# Design review: a minibinder against an EF-hand domain-containing protein

The target was an EF-hand domain-containing protein from Boreoeutheria, possibly a single domain of it.

Target sequence: MDHSNIVSMFEMMDTSNKGTISFVQYREGLKTLGLLNEDEVLKDDGHAITLEKFRAEVCIRPASPQAFARKF

Starting binder sequence: MSEEEIDELIKELRKAVKSVEDELAEIMAEGRGKIDPKRLRKIRKALNSLVRQIFELWKQSSSPEQKEELLKIVFRVYAMIKFIEQLLAEIAAQ

A model of the two together, with the target as the first chain:
């Protein structure tokens, strides 16, 4: 995925321009992108999610065939 | 741009996104062994163009409702881009 697109996506979620998004935004974002398996539980360590964390996870995670099949 | 003009463009974006989703679904229905990577690259190019259009409208909108709508649309588009990138990588590894 294009790095500038990932930055734009983060900016659209970070409406207060804090440089972070909430764990809920992060989890729902990954789920919507098809990068979170349906039975996968992300651990919330209490820290807000930085752009660096979000970008790394979006780049590393494979698209879930099950989640994608449901969308199409 | 007025809120009404942005609403009309969002409507057109939704149609364009649905058209691309339908084309991708047709490609997948033909079977992974029959997938032409040129078709996938063409769809990816169209999706990247849609991302830019969505982001431009998002910047111009002052409506929280419009911004939320655009965010939902752009995530659908990114999901397709990520999936296509993974397919192209798998094909190239064969």
């Amino acid at each position: 995925m294009d790095h500038s697109n990932i930055v734009s996506m983060f900016e659209m979620m970070d409406t207060s321009n804090k440089g972070t998004i909430s764990f809920v935004q992060y989890r729902e974002g990954l789920k919507t992108l098809g990068l979170l398996n349906e039975d996968e539980v992300l651990k919330d360590d209490g820290h807000a999610i930085t752009l660096e964390k979000f970008r790394a996870e979006v780049c590393i995670r494979p698209a879930s065939p099950q989640a994608f099949a449901r969308k199409f | 741009m007025s809120e009404e003009e942005i609403d009309e463009l969002i409507k057109e974006l939704r149609k364009a996104v649905k058209s691309v989703e339908d084309e991708l679904a047709e490609i997948m229905a033909e079977g992974r062994g029959k997938i032409d990577p040129k078709r996938l690259r063409k769809i990816r190019k169209a999706l990247n163009s849609l991302v830019r259009q969505i982001f431009e409208l998002w910047k111009q909108s002052s409506s929280p409702e419009q911004k939320e709508e655009l965010l939902k649309i752009v995530f659908r588009v990114y999901a397709m881009i990520k999936f296509i990138e993974q397919l192209l990588a798998e094909i190239a590894a064969q």

Every structure and binding outcome here was computed, with nothing measured experimentally.

## 1. Candidate F55I

The swap F55I, in the binder's second helix, greatly increased predicted affinity. F55 had rested against the target's S8 and M12, whereas isoleucine only grazed them, and binder L24 lost its contact with target F72. Reduced contact did not explain the gain, though the ring may have been an awkward fit. This candidate became the working design.

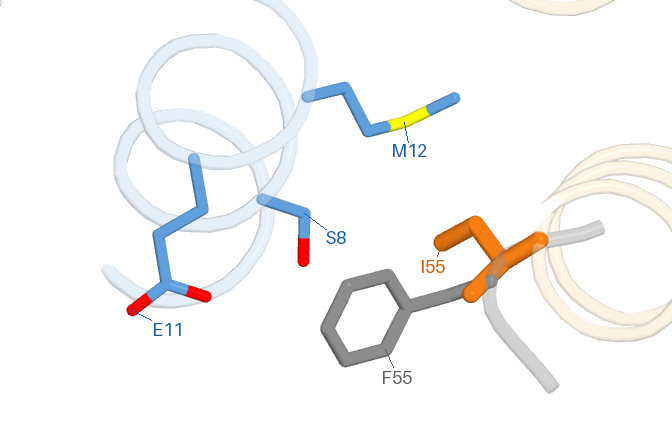
F55I beside target S8, E11 and M12, with the old side chain in gray, the new one in orange and target residues in blue. Each close-up shows one of several predicted models, with close polar atoms joined by dashes; the text counts only contacts that most of the models share.

## 2. Candidate K82E

With K82E in the third helix, computed binding went down sharply. The lysine had lain against target M1 and L35 and hydrogen-bonded to the backbone of V58 and R61. Glutamate could not be placed reliably. It cannot donate hydrogen bonds to backbone carbonyls as lysine can, which probably contributed to the loss. K82 stayed.

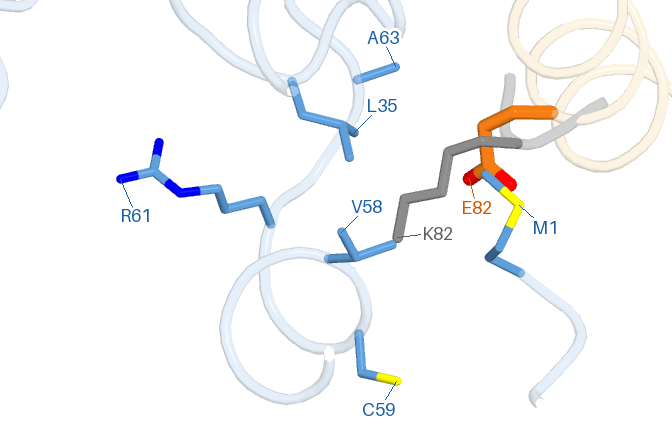
K82E among target M1, L35, V58, C59, R61 and A63.

## 3. Candidate L71V

Shortening a third-helix side chain through L71V left predicted affinity about the same. Leucine had reached both M12 and M13 of the target, while valine reached only M12. The contact with M13 therefore seemed dispensable, but the working design kept leucine.

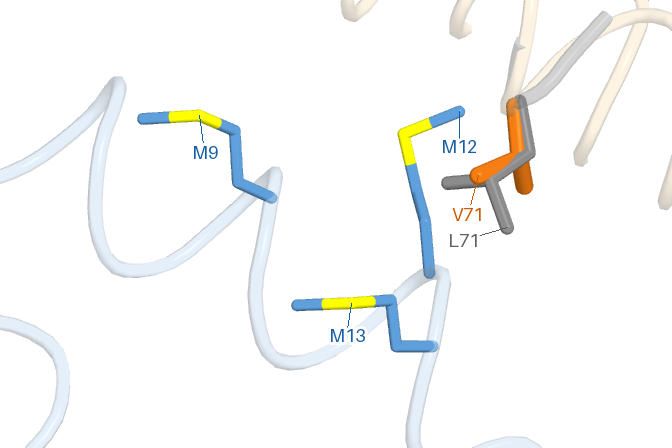
L71V near target M9, M12 and M13.

## 4. Candidate E21N

E21N, in the first helix, came out ahead in the prediction. Glutamate had made no consistent target contact, but asparagine sat against target F68 and hydrogen-bonded to its backbone. Binder V17 and I73 also picked up target F72, and binder R76 bonded to the backbone of target A67. A neutral amide, able to donate a hydrogen bond, may have helped the target's C-terminal stretch settle against the binder. The swap was carried forward with F55I.

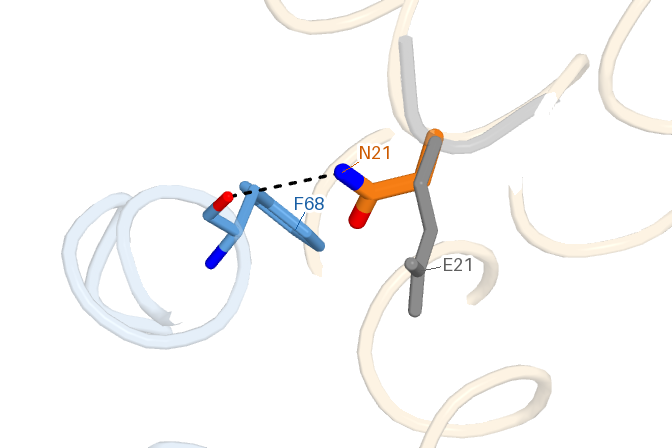
E21N next to target F68.

## 5. Candidate V74F with R76V

Together, the third-helix swaps V74F and R76V were predicted to diminish binding. Phenylalanine extended position 74's reach from target M12 alone to N5, S8 and M9 as well. Valine at 76 touched target F68, K71 and F72 and removed a positive charge close to target R70, but gave up arginine's hydrogen bonds to the backbone of A67 and R70.

Binder I55 and Y78 also gained contacts, while F83 lost target S64. Crowding at 74 or the missing hydrogen bonds might have outweighed the added packing, but the two could not be separated. Neither swap was kept.

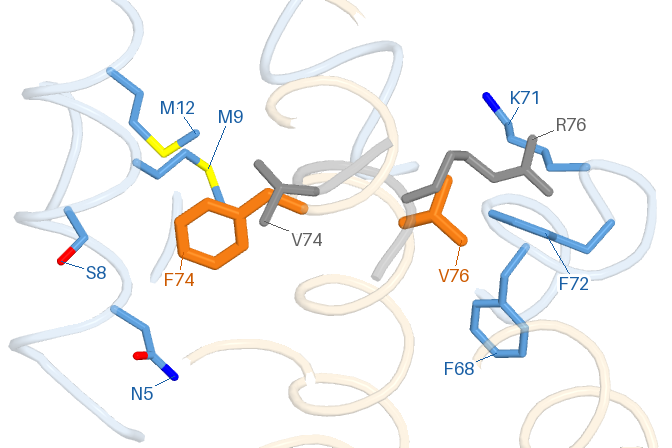
V74F and R76V with target N5, S8, M9, M12, F68, K71 and F72.

## 6. Candidate L9R with W58H

Pairing L9R in the first helix with W58H in the second had a negative predicted effect. Binder position 9 had no lasting target contact with either residue, and histidine at 58 still met target M12, as tryptophan had. A smaller, more polar ring may have covered that methionine less well, although this pair alone could not show which swap mattered. Both were dropped.

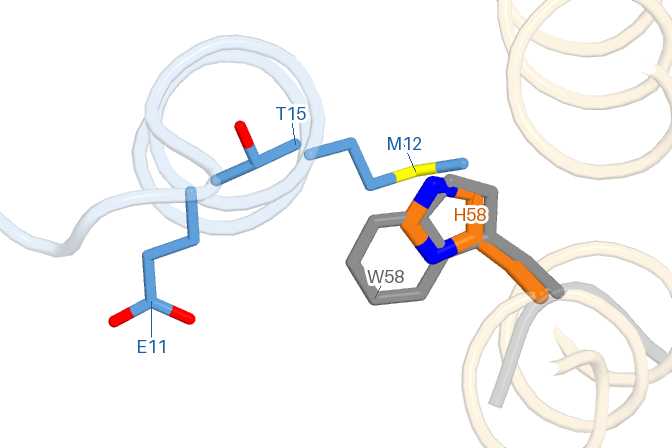
W58H beside target E11, M12 and T15.

## 7. Candidate A29R

Computed binding held steady with A29R in the first helix. Neither alanine nor arginine engaged the target consistently. Target F68 gained binder A25 and M28 as neighbors and lost M80, a rearrangement with no evident net benefit. The working design was unchanged.

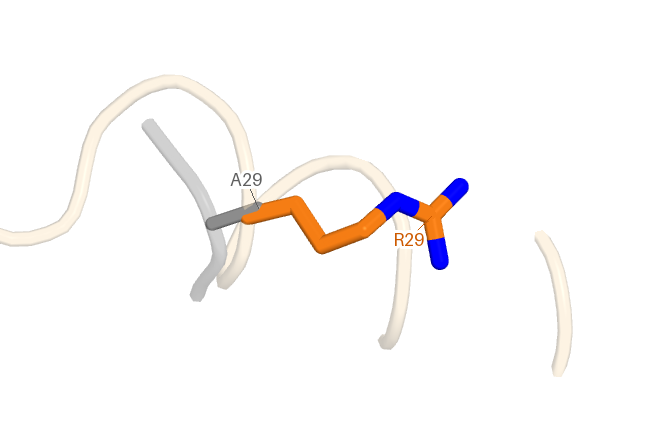
A29R, with no target residue near enough to be drawn.

## 8. Candidate A29R with L87Q

Combining A29R with the third-helix swap L87Q came out level in the prediction. Neither position held a steady target contact before or after, and binder A25 and M28 again met target F68. Polar residues appeared tolerable at both sites, but neither was adopted.

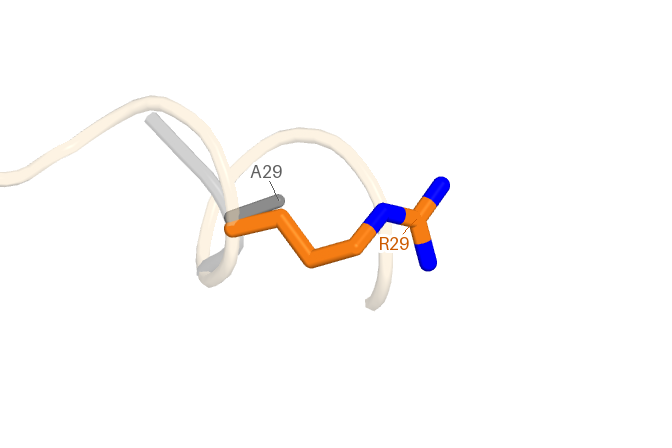
A29R in the paired candidate, with no target residue within drawing range.

## 9. Candidate Q86A

Predicted affinity decreased steeply with Q86A in the third helix. Glutamine had leaned on target A63 and hydrogen-bonded to its backbone, whereas alanine scarcely reached it. Binder I73 also lost target F72, and binder R76 lost its bonds to the backbone of target A67 and R70. Q86 may thus have served as an anchor that helped position the target's following residues. It was retained.

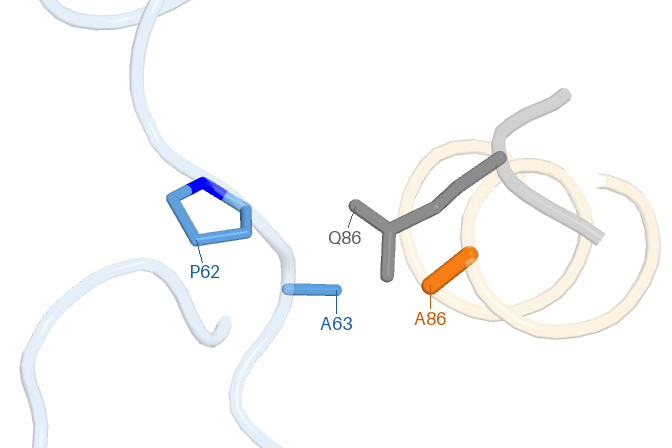
Q86A facing target P62 and A63.

## 10. Candidate W58H

On its own, W58H came out behind in the prediction. Contact with target M12 persisted, while binder R76 lost its hydrogen bond to the backbone of target A67. This swap was therefore enough to produce a decline without L9R. The likely reason was that tryptophan's broad, largely nonpolar face suited methionine better than histidine did. W58 remained.

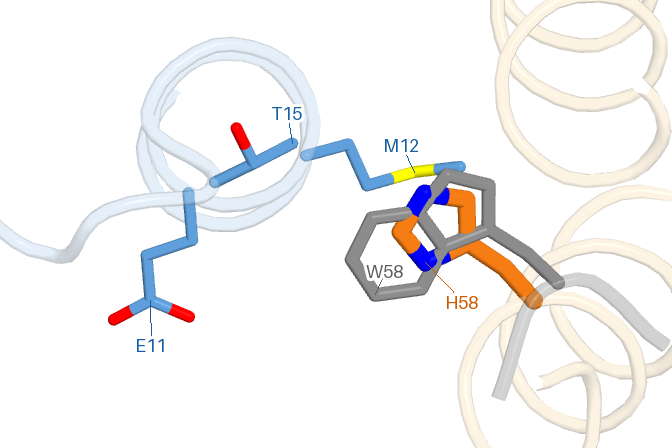
The single swap W58H with target E11, M12 and T15.

## 11. Candidate I55L

The predicted effect of I55L, in the second helix, was neutral. Leucine restored the packing against target S8 and M12 that isoleucine had hardly made, and binder R76 gained a contact with target A67. Phenylalanine had touched the same pair yet fared much worse, suggesting that a smaller aliphatic side chain mattered more than those contacts did. Isoleucine stayed.

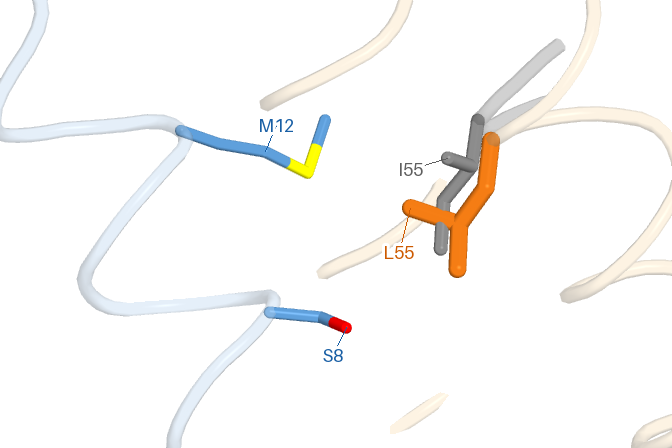
I55L alongside target S8 and M12.

## 12. Candidate V74L

V74L, in the third helix, was predicted to diminish binding greatly. Both residues touched target M12, and the only other difference was a new contact between binder Q86 and target P62, so the contacts offered no explanation. Valine's compact shape may have fitted best, which would also agree with the decline when V74F accompanied R76V. The swap was discarded.

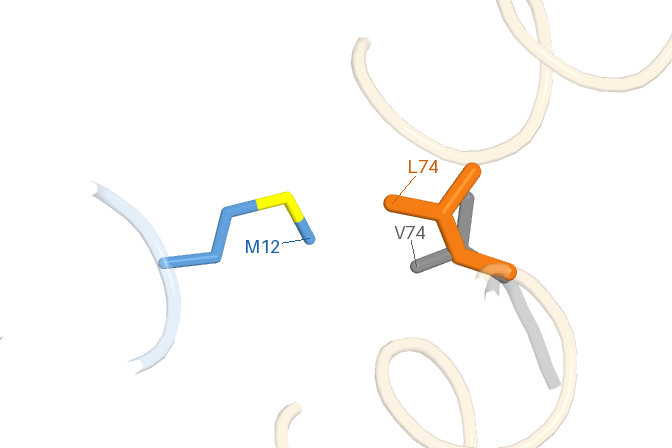
V74L against target M12.

## 13. Candidate F75Q

Computed binding went down with F75Q in the third helix. Phenylalanine had spanned a mostly nonpolar target patch formed by M9, M13, G29, T32 and L33, of which glutamine kept only M9 and T32. Binder Y78 gained a hydrogen bond to the backbone of target N5, while binder K82 lost target M1. A polar amide was probably a poor match for this greasy patch, and it was not adopted.

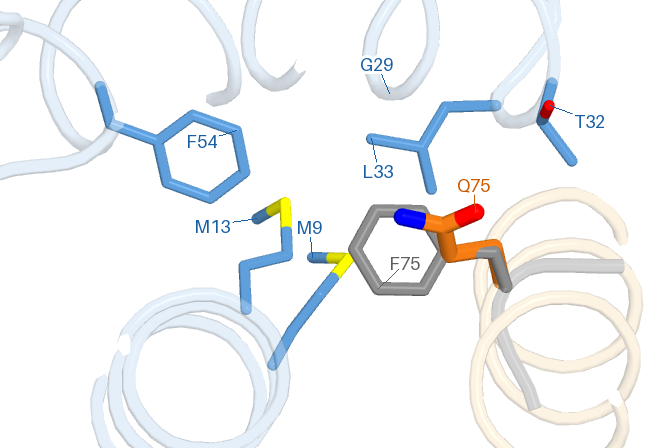
F75Q among target M9, M13, G29, T32, L33 and F54.

## 14. Candidate F75E with E85L

The third-helix pair F75E and E85L came out far behind in the prediction. Glutamate at 75 retained only target M9 and T32, presumably at the cost of putting a charge in nonpolar surroundings. Leucine at 85 could not make E85's hydrogen bond to the backbone of target M1 and only brushed that residue. Either swap, or both, could have caused the loss, and neither was carried forward.

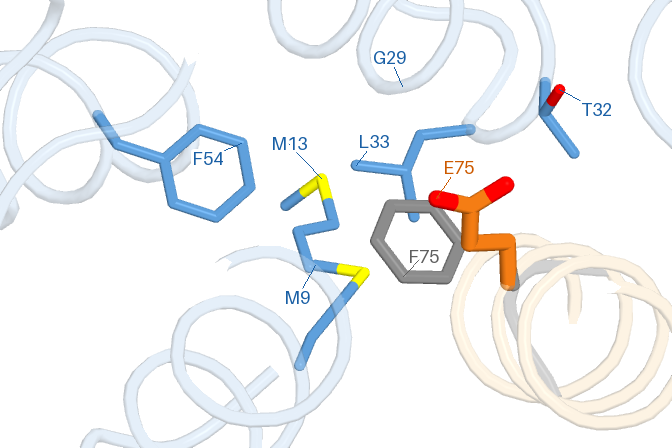
F75E with target M9, M13, G29, T32, L33 and F54.

## 15. Candidate Y78H with K82A

Making Y78H and K82A together in the third helix had a strongly negative predicted effect. Histidine kept tyrosine's contacts with target N5 and M9 but lost M1. Alanine gave up lysine's hydrogen bonds to the backbone of target V58 and R61 and its packing against L35, and it hardly reached M1 or A63. Contacts also shifted around target A63, F68 and F72. Both shorter side chains plausibly loosened the interface, in unknown proportions. The working design stood.

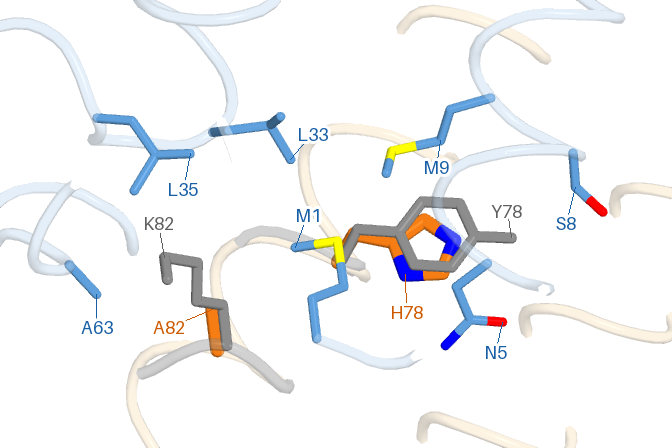
Y78H and K82A near target M1, N5, S8, M9, L33, L35 and A63.

## 16. Candidate Y78K

With Y78K alone, predicted affinity decreased by a wide margin. Tyrosine had lain across target M1, N5 and M9, whereas lysine's placement was uncertain. A flexible, charged chain probably could not replace a broad aromatic surface against the methionines. Y78 was kept.

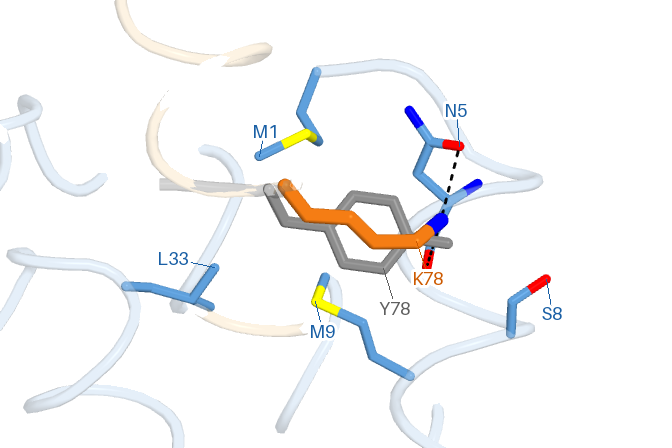
Y78K beside target M1, N5, S8, M9 and L33.

## 17. Candidate K18L

The first-helix swap K18L left computed binding essentially unchanged. Leucine settled against target F72, which lysine had only skimmed, and binder R14 gained a hydrogen bond to the same residue's backbone. These added contacts at the target's very end brought no apparent advantage, so the swap was set aside.

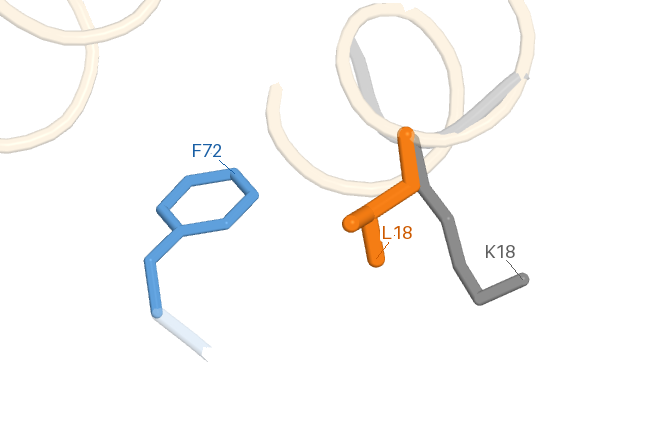
K18L next to target F72.

## 18. Candidate F75L with F83A

F75L and F83A, both in the third helix, were together predicted to boost binding. Leucine kept target M9, T32 and L33 while releasing M13 and G29. Alanine at 83 kept target F68 but no longer touched A63, S64 or P65.

Binder N21 gained a hydrogen bond to the backbone of target R70 and a contact with F72, and binder M28 met target F68 as M80 left it. Binder R76 lost its bonds to the backbone of target A67 and R70. Leucine may have preserved enough nonpolar packing while alanine let the target's tail resettle, but neither swap was tested alone. Both entered the working design.

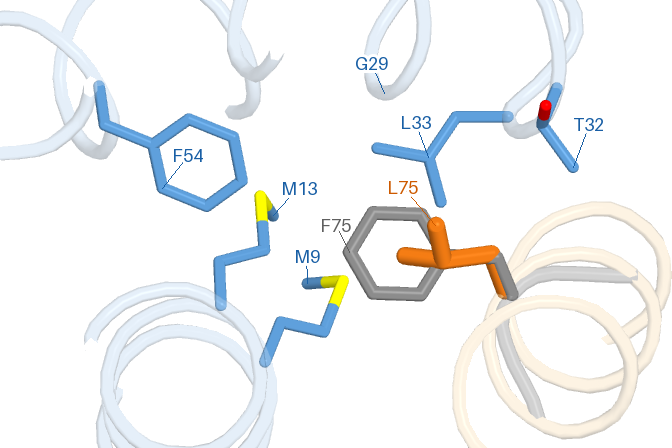
F75L among target M9, M13, G29, T32, L33 and F54.

## The resulting design

The best design carried E21N, F55I, F75L and F83A. It came out far ahead of the starting binder in the prediction, with a confidently modelled interface.

Final sequence: MSEEEIDELIKELRKAVKSVNDELAEIMAEGRGKIDPKRLRKIRKALNSLVRQIIELWKQSSSPEQKEELLKIVLRVYAMIKAIEQLLAEIAAQ

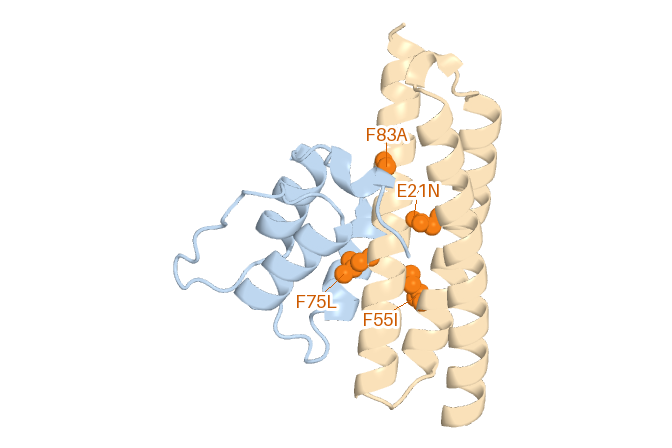
The whole final complex, with the target in pale blue, the binder in pale orange and the side chains changed by E21N, F55I, F75L and F83A as orange spheres.

## What this target wants from a binder

The predictions favored a well-fitted nonpolar surface against the target's methionine-rich helix. Binder W58 and the compact V74 met target M12, the aromatic Y78 covered target M1, N5 and M9, and a hydrophobic residue at 75 met target M9, T32 and L33. More bulk was not reliably better: isoleucine or leucine was preferred to phenylalanine at 55, and L75 with A83 was preferred to two phenylalanines.

They also favored polar side chains that hydrogen-bonded to the target's backbone: K82 to target V58 and R61, Q86 to target A63, and N21 to the target's C-terminal stretch. Binder E85 and R76 made such bonds too, though their individual value was not isolated.

The swaps to avoid, by prediction, were polar or charged residues at 75, lysine at 78, histidine at 58, leucine at 74, glutamate at 82 and alanine at 86. Those tried at binder positions 18, 29, 71 and 87 made little difference, and extra contacts alone were a poor guide to computed binding.